Edits to a minibinder against a DUF7344 domain-containing protein

The binder covered a mostly helical surface of its target, a DUF7344 domain-containing protein from Halorubraceae, of which the sequence used may represent a single domain. Nonpolar side chains from near both ends of the target chain formed much of this surface, with acidic and basic residues around them. All structures and binding outcomes described here were computed, and none was measured in a laboratory.

Target sequence: MTSQGLDACLELVADRRRRRIVRELRQTKDGEITVEALVDRLHDSEWAREDDSHLERDRIALHLHHNHLPKMADFDVVEYDADSGTVRYRPHERLEAILDSLPEESIPPSP

Starting binder sequence (87 residues): SRRLRLFMLRGKVVASAYFGVNAGDDFDLVAFMRQGPDMRKFRRGMRELRRFNARFNREPGLEPELQEILTEENVDRFLAELEAAAQ

Predicted structure:
């Protein structure tokens, strides 16, 4: 699937967990991070909460490896190497503009 | 249609970002709306998302309904079309 502009951006940002992943990637120094480090950041945040439970790191890794990162790579938002376990963010102007317009968590999510 | 798909995607973003709903791949906008969410809040979210489109520059050749300014009347019409399509 190729990047479709608005449709693709809306599909990616509709998922609250994917919005947080993008925000974490934007904060990395070179836009590159290991999946392991990303899992740690998400585990320590509201990303891992579902109602009254908290996702374990291995479950977060499954969500990243099997859902979020492949989908984001399909839309050319990240370069995802499952073998090396690395993720490189590819800045996407329209996606970031939509994210910045939403009434949502920042880091920190609330003042 | 693409118009309806874009409305559904925008509604999903609003449900997720303004209402905190976990809008994954199985999210059903019609089911969400049947639960009776705060419609003032939903319409506000749709308006804010629309303002982003206007701010980001109008795309030449975009179909009129994709450039349409969402109003309360248009939101109700799109929801009715979504319900019909879900039959």
């Amino acid at each position: 699937m190729t990047s479709q502009g608005l449709d693709a951006c809306l599909e990616l940002v509709a998922d609250r967990r994917r919005r947080r992943i993008v925000r974490e990637l934007r904060q990395t120094k070179d836009g590159e991070i290991t999946v392991e480090a990303l899992v740690d950041r998400l585990h320590d945040s509201e990303w891992a909460r579902e109602d009254d439970s908290h996702l374990e790191r291995d479950r977060i890794a499954l969500h990243l490896h099997h859902n979020h990162l492949p989908k984001m790579a399909d839309f050319d938002v990240v370069e995802y190497d499952a073998d090396s376990g690395t993720v490189r963010y590819r800045p996407h102007e329209r996606l970031e503009a939509i994210l910045d317009s939403l009434p949502e968590e920042s880091i920190p999510p609330s003042p | 249609s693409r118009r309806l798909r874009l409305f559904m995607l925008r509604g999903k973003v609003v449900a997720s970002a303004y209402f905190g709903v976990n809008a994954g791949d199985d999210f059903d906008l019609v089911a969400f709306m049947r639960q009776g969410p705060d419609m003032r809040k939903f319409r506000r979210g749709m308006r804010e998302l629309r303002r982003f489109n206007a701010r980001f520059n109008r795309e030449p050749g975009l179909e009129p309904e994709l450039q349409e300014i969402l109003t309360e009347e248009n939101v109700d019409r799109f929801l009715a079309e979504l319900e019909a399509a879900a039959q």

In the starting model, binder helix 1 lay across target residues Leu6 to Ala14 and reached Arg19, Leu102 and Pro103, while binder helix 3 covered target Arg94, Ala97, Ile98 and Ser101. Each mutant carried one edit to the binder and was compared with the reference, the best design up to that point.

Mutant 1. With F56Y, the predicted interaction was severely undermined. Binder Phe56, in helix 3, had packed against target Arg94 and Ala97, whereas the mutant could not be placed on the target with confidence. Tyrosine adds only a hydroxyl group, and the contacts did not explain so large a loss. The edit was discarded.

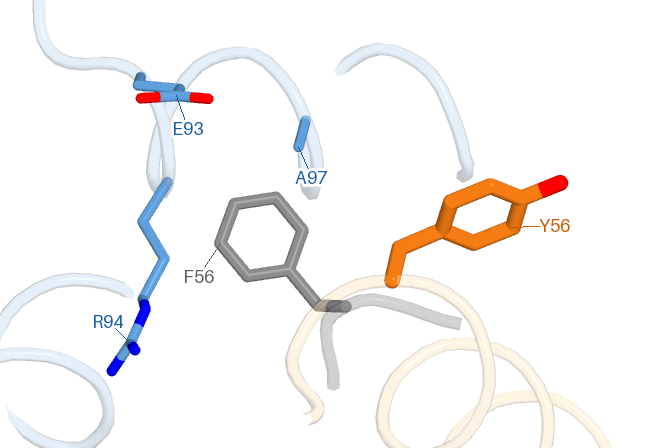
F56Y laid onto the earlier pose near target Glu93, Arg94 and Ala97, with the old side chain in gray, the new one in orange and target residues in blue. Each close-up shows one of several predicted models, with close polar atoms joined by dashes; the text follows the consensus of the predictions, so the two can differ.

Mutant 2. F52M appeared neutral for predicted binding. Methionine at this helix 3 position packed against target Ala97, Ile98 and Ser101, just as phenylalanine had, suggesting that the patch did not require an aromatic ring. The reference was unchanged.

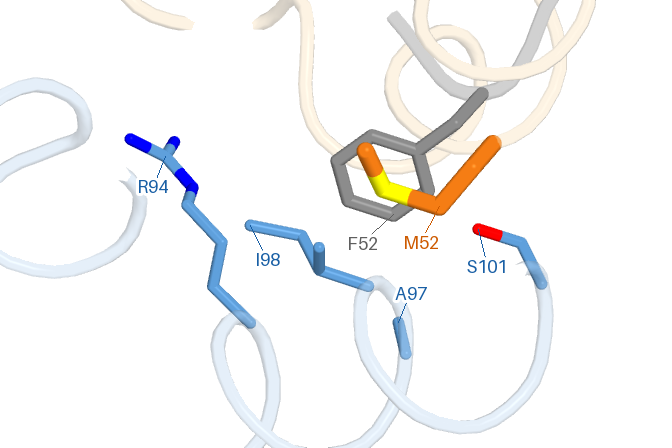
F52M with target Arg94, Ala97, Ile98 and Ser101.

Mutant 3. Introducing L6F gave a binder expected to bind much like the reference. Binder Leu6, in helix 1, had touched target Leu6 and Asp7, and phenylalanine kept only the contact with the leucine. Retaining that nonpolar pairing was apparently sufficient, but the ring brought no advantage and was not adopted.

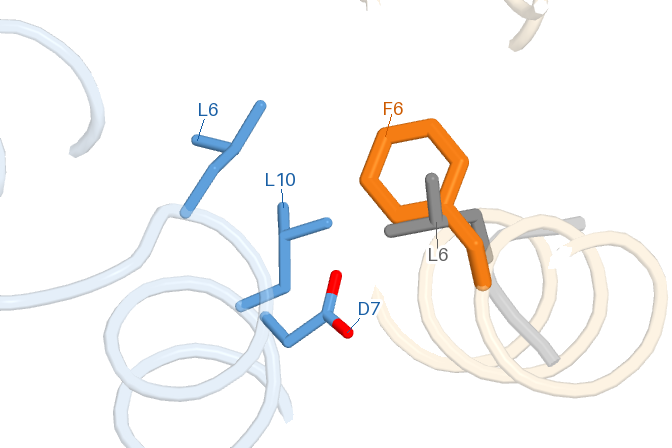
L6F with target Leu6, Asp7 and Leu10.

Mutant 4. Against the reference, L9Y lost heavily in predicted binding and was rejected. Binder Leu9, in helix 1, had rested against target Asp7, Leu10 and Glu11; with tyrosine, no reliable complex was obtained. The longer, rigid side chain may have been difficult to accommodate so close to the target helix.

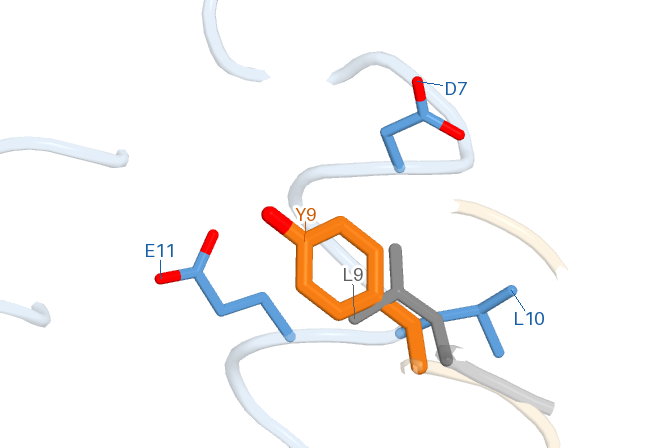
L9Y with target Asp7, Leu10 and Glu11.

Mutant 5. S16L greatly weakened the modelled interaction and was set aside. Binder Ser16, in helix 1, had formed hydrogen bonds to the backbone of target Ala14 and to target Arg19. The mutant had no dependable binding geometry, plausibly because leucine could make neither bond and needed more room than serine.

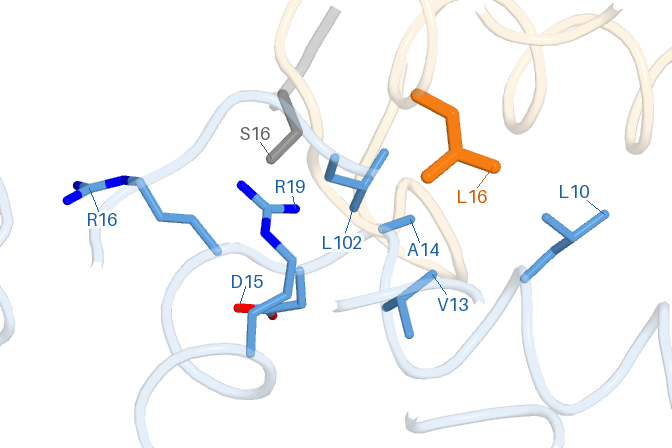
S16L laid onto the earlier pose near target Val13, Ala14, Arg16 and Arg19.

Mutant 6. R5Y appeared very harmful to predicted binding and was not kept. Binder Arg5, early in helix 1, had formed a salt bridge with target Asp7, and the position of the mutant on the target was uncertain. Since tyrosine has no positive charge to offer the carboxylate, loss of this ion pair was a likely cause.

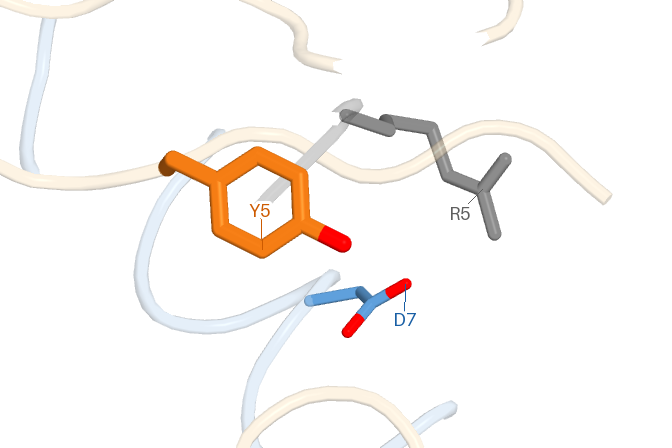
R5Y laid onto the earlier pose beside target Asp7.

Mutant 7. Introducing Y18S produced a far weaker predicted binder, which was dropped. Binder Tyr18, in helix 1, had packed against target Pro103, whereas the serine mutant did not dock convincingly. Aromatic rings pair well with proline, and serine was probably too small to replace that surface.

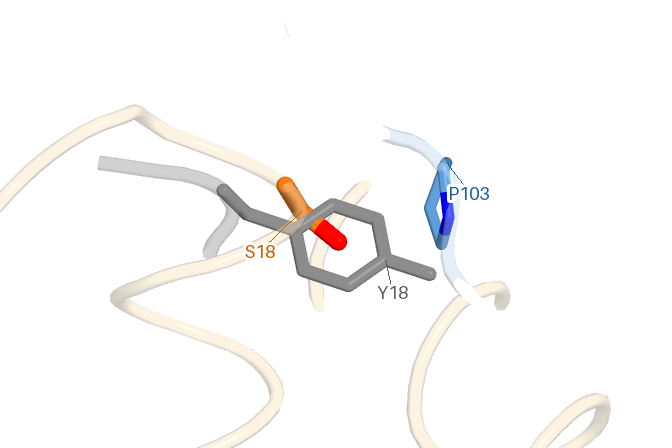
Y18S beside target Pro103.

Mutant 8. Relative to the reference, A17E fell far behind in computed binding and was rejected. Binder Ala17, in helix 1, had pressed against target Leu102, and no trustworthy arrangement emerged with glutamate. A larger, charged group was presumably a poor match for this close nonpolar contact, even with target Arg19 nearby.

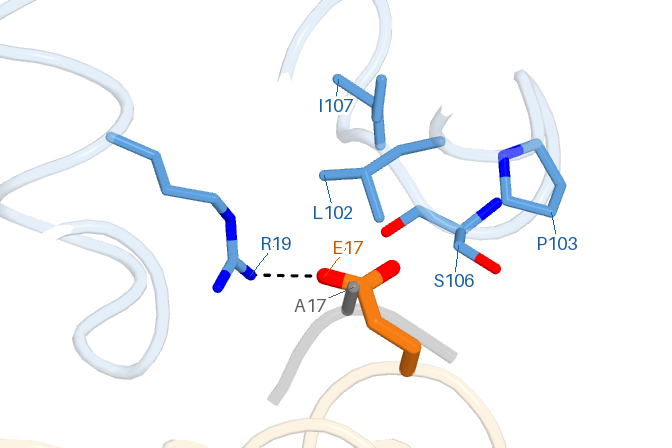
A17E with target Arg19, Leu102 and Pro103.

Mutant 9. With A17G, the predicted interaction was weakened, and alanine was retained. Glycine gave up the packing against target Leu102 and only grazed target Arg19 and Pro103, while binder Leu6 lost contact with target Asp7. The alanine methyl group therefore seemed useful, and the flexibility of glycine may also have loosened helix 1.

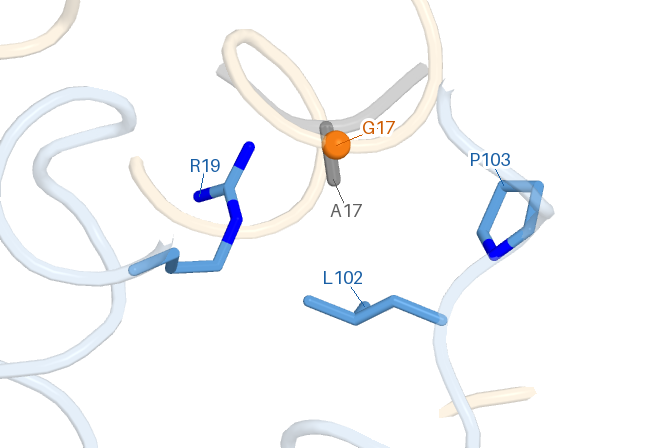
A17G with target Arg19, Leu102 and Pro103.

Mutant 10. V13R appeared to damage predicted binding severely and was discarded. Binder Val13, in helix 1, had nestled among target Leu10, Val13, Ala14 and Leu102, but the mutant could not be positioned reliably. Arginine would have forced a long, charged side chain into this nonpolar cluster, the probable reason for the loss.

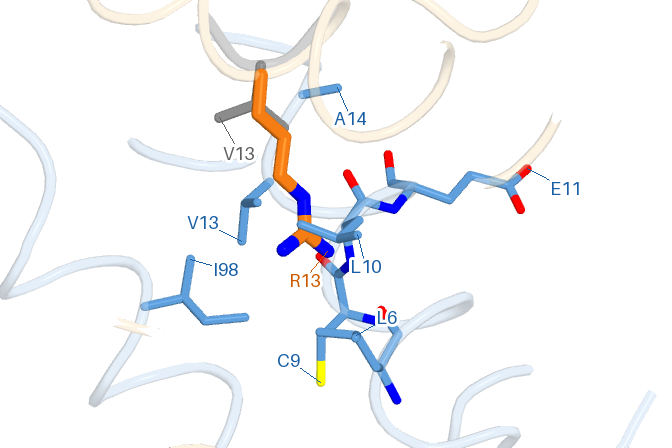
V13R laid onto the earlier pose among target Leu10, Val13, Ala14 and Ile98.

Mutant 11. Introducing N22D gave a stronger predicted binder, which became the reference. Binder Asn22, in the loop after helix 1, had made no persistent contact with the target, whereas aspartate formed a salt bridge with target Arg17. The gain most likely came from supplying a complementary charge with almost no change in side-chain size.

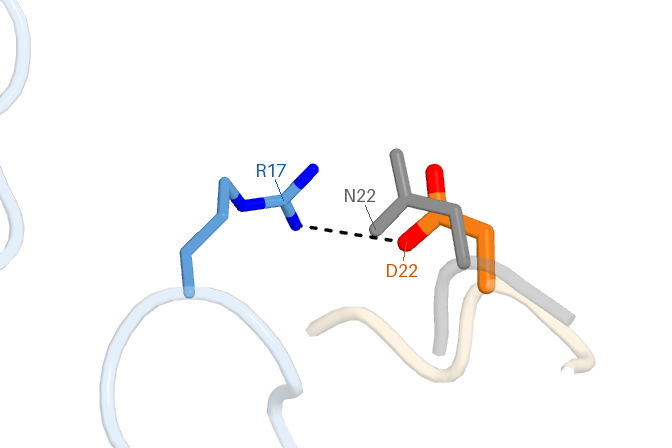
N22D beside target Arg17.

Mutant 12. Against the new reference, F52A won on predicted binding and was carried forward together with N22D. Binder Phe52 had packed against target Ala97 and Ile98; alanine only brushed these residues and Ser101. Elsewhere in helix 3, binder Asn53 gained packing against target Ile98 and a hydrogen bond to target Arg94, which also bonded to the backbone of binder Phe56. Binder Asp25 lost both its salt bridge with target Lys71 and an unfavorable approach to target Glu11. Removing the ring may have let helix 3 settle differently in this design, so the benefit seemed indirect.

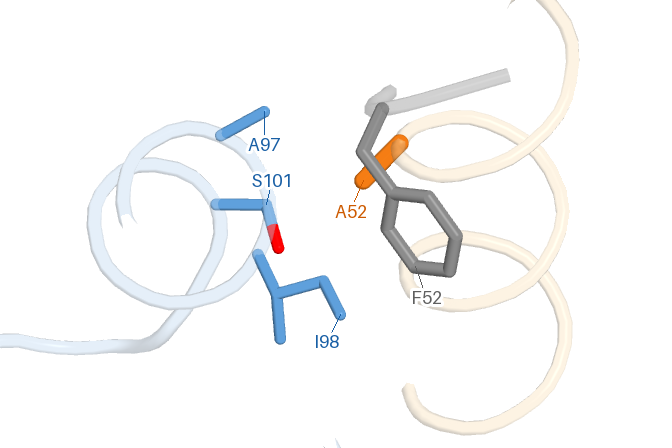
F52A with target Ala97, Ile98 and Ser101.

Mutant 13. Y18D sharply undermined the computed interaction and was rejected. The packing of binder Tyr18 against target Pro103 disappeared, and aspartate found no lasting partner. The binder shifted, losing the contacts of its Leu6 with target Asp7, its Asn53 with target Ile98 and its Phe56 backbone with target Arg94. Together with Y18S, this suggested that a small polar residue could not stand in for the ring, which may have helped hold the whole binder in position.

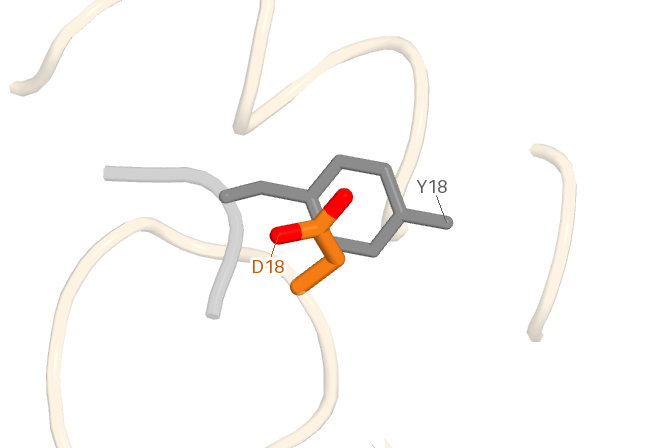
Y18D with the old binder laid onto the new pose and no target residue close enough to be drawn.

Mutant 14. F56D appeared highly detrimental to predicted binding and was not adopted. Binder Phe56 had packed against target Glu93, Arg94 and Ala97, with a backbone hydrogen bond to Arg94. Aspartate held no consistent contact, and the binder moved, separating its Leu6 from target Asp7 and breaking the bond from its Asn53 to target Arg94. Although an acid might seem suited to a nearby arginine, this site apparently depended on a broad packing surface, and target Glu93 may have repelled the added charge.

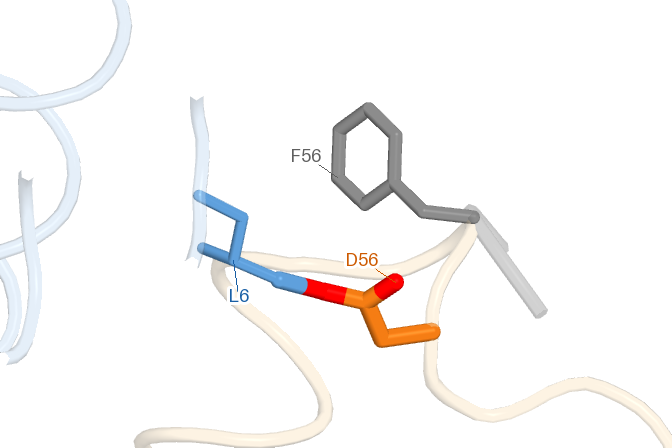
F56D with the old binder laid onto the new pose, showing target Leu6.

Mutant 15. Introducing R10M yielded a binder expected to bind more strongly, and this mutant, carrying N22D and F52A as well, became the reference. Both arginine and methionine at this helix 1 position packed against target Leu10, and the backbone hydrogen bond from binder Phe56 to target Arg94 was lost. No new contact accounted for the gain, but an uncharged, flexible side chain was plausibly the better neighbor for leucine.

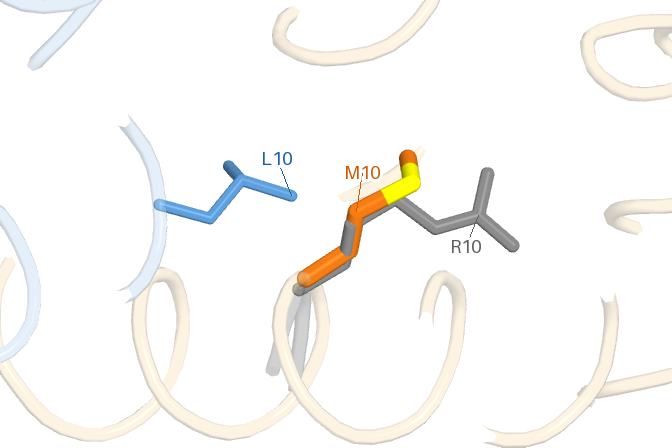
R10M beside target Leu10.

Mutant 16. Against the reference, the reversion A52F roughly tied in predicted binding, so alanine stayed. Binder Ala52 had only skimmed target Ala97 and Ser101, whereas phenylalanine packed against both and against Ile98. Binder Glu63 also gained a hydrogen bond to the backbone of target Leu6. These additions brought no evident benefit, and the earlier advantage of alanine seemed to depend on the rest of the sequence.

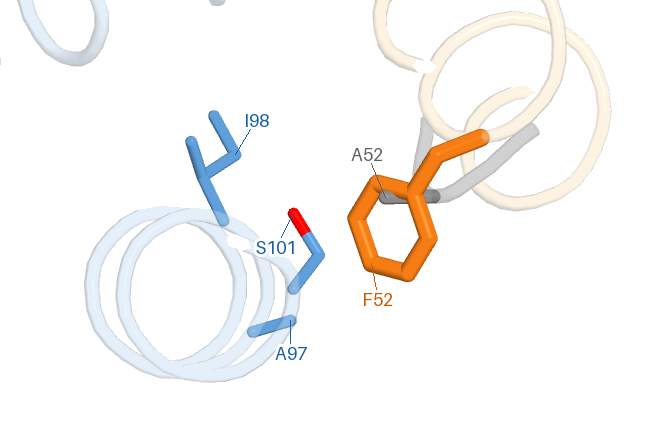
A52F with target Ala97, Ile98 and Ser101.

Mutant 17. With A17F, the modelled interaction became weaker, and the edit was dropped. Binder Ala17 had packed against target Leu102 and Pro103. Phenylalanine reached target Arg19, Ile98, Leu99 and Leu102 and made a backbone-to-backbone hydrogen bond with Glu105. Binder Tyr18 gained contact with target Leu102, but binder Val13 lost it. The ring may thus have won its extra contacts by disturbing the close fit of the nonpolar cluster.

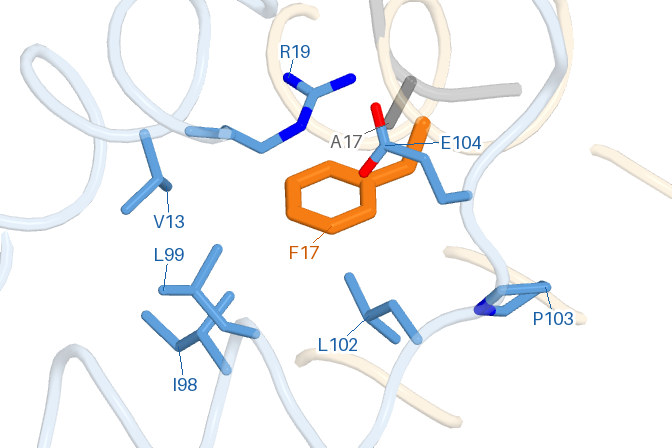
A17F with target Arg19, Ile98, Leu99, Leu102 and Pro103.

Mutant 18. F56Y, now made in the current reference, appeared neutral for predicted binding and was not retained. Tyrosine packed against target Glu93 and Arg94 as phenylalanine had, while contact with target Ile98 passed from binder Asn53 to binder Ala52. The same edit had been very costly in the starting design. The three intervening edits may have made the complex more tolerant, although none could be credited individually.

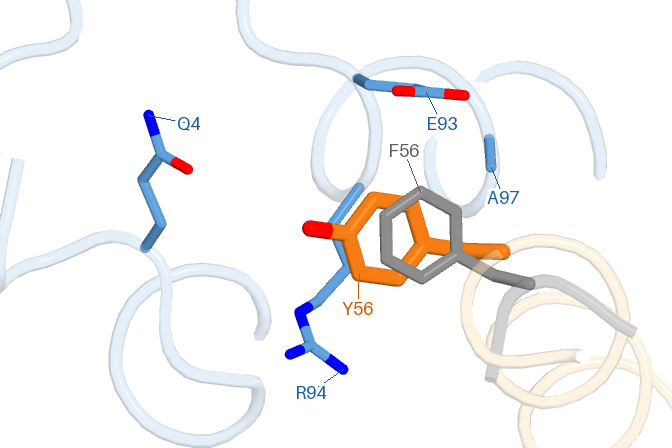
F56Y with target Gln4, Glu93, Arg94 and Ala97.

Mutant 19. Introducing A17P left a much weaker predicted binder, which was rejected. Proline kept the packing of alanine against target Leu102 and Pro103, and binder Glu63 gained contact with target Leu6. However, binder Ser16 lost its hydrogen bond to the backbone of target Ala14, and binder Asn53 parted from target Ile98. Proline lacks the amide hydrogen needed within a helix and probably distorted helix 1 beside the serine.

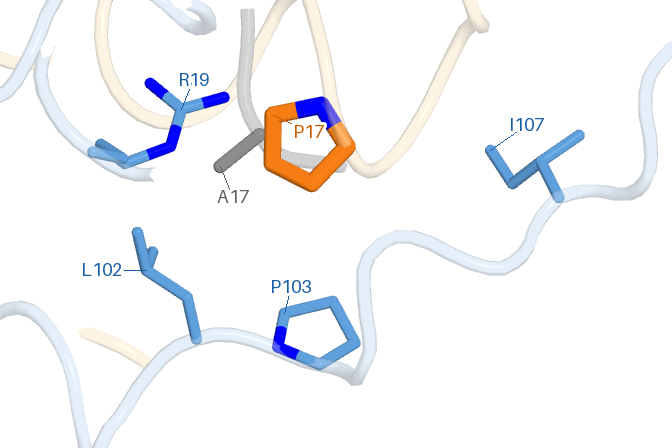
A17P with target Arg19, Leu102, Pro103 and Ile107.

The best design overall was mutant 15, which combined R10M, N22D and F52A. Its interface was modelled with confidence, and its predicted binding was far better than that of the starting design.

Final binder sequence: SRRLRLFMLMGKVVASAYFGVDAGDDFDLVAFMRQGPDMRKFRRGMRELRRANARFNREPGLEPELQEILTEENVDRFLAELEAAAQ

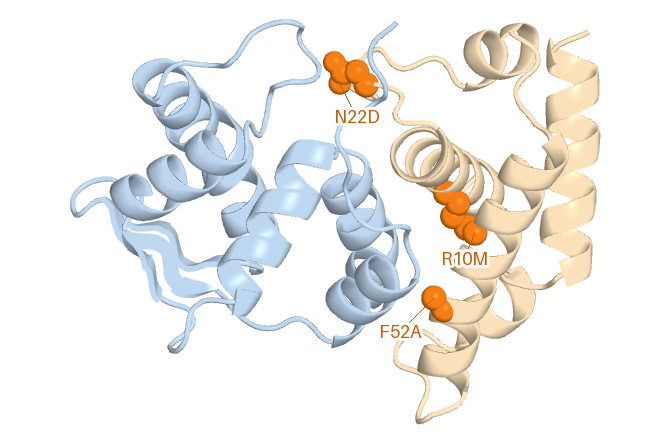
The whole final complex, with the target in pale blue, the binder in pale orange and the side chains that differ from the start as orange spheres.

Overall, the predictions favored a closely fitting nonpolar face on binder helix 1, with Leu9, Met10 and Val13 gathered around target Leu10, and either leucine or phenylalanine at binder position 6 against target Leu6. Beside target Leu102, binder position 17 seemed to need a small, nonpolar, helix-forming residue, since alanine outperformed glycine, glutamate, phenylalanine and proline. Around this core, the models favored binder Arg5 against target Asp7, binder Asp22 against target Arg17, and the small hydroxyl side chain of binder Ser16 bonded to the target Ala14 backbone and Arg19.

Aromatic rings were preferred at binder position 18, against target Pro103, and position 56, against target Glu93 and Arg94, where phenylalanine was more dependable than tyrosine. Binder position 52 needed no bulk. The predictions argued against small polar replacements for either ring, charge at binder positions 13 and 17, tyrosine at positions 5 and 9, leucine at position 16, and helix-disrupting residues at position 17. Additional contacts alone did not ensure better predicted binding.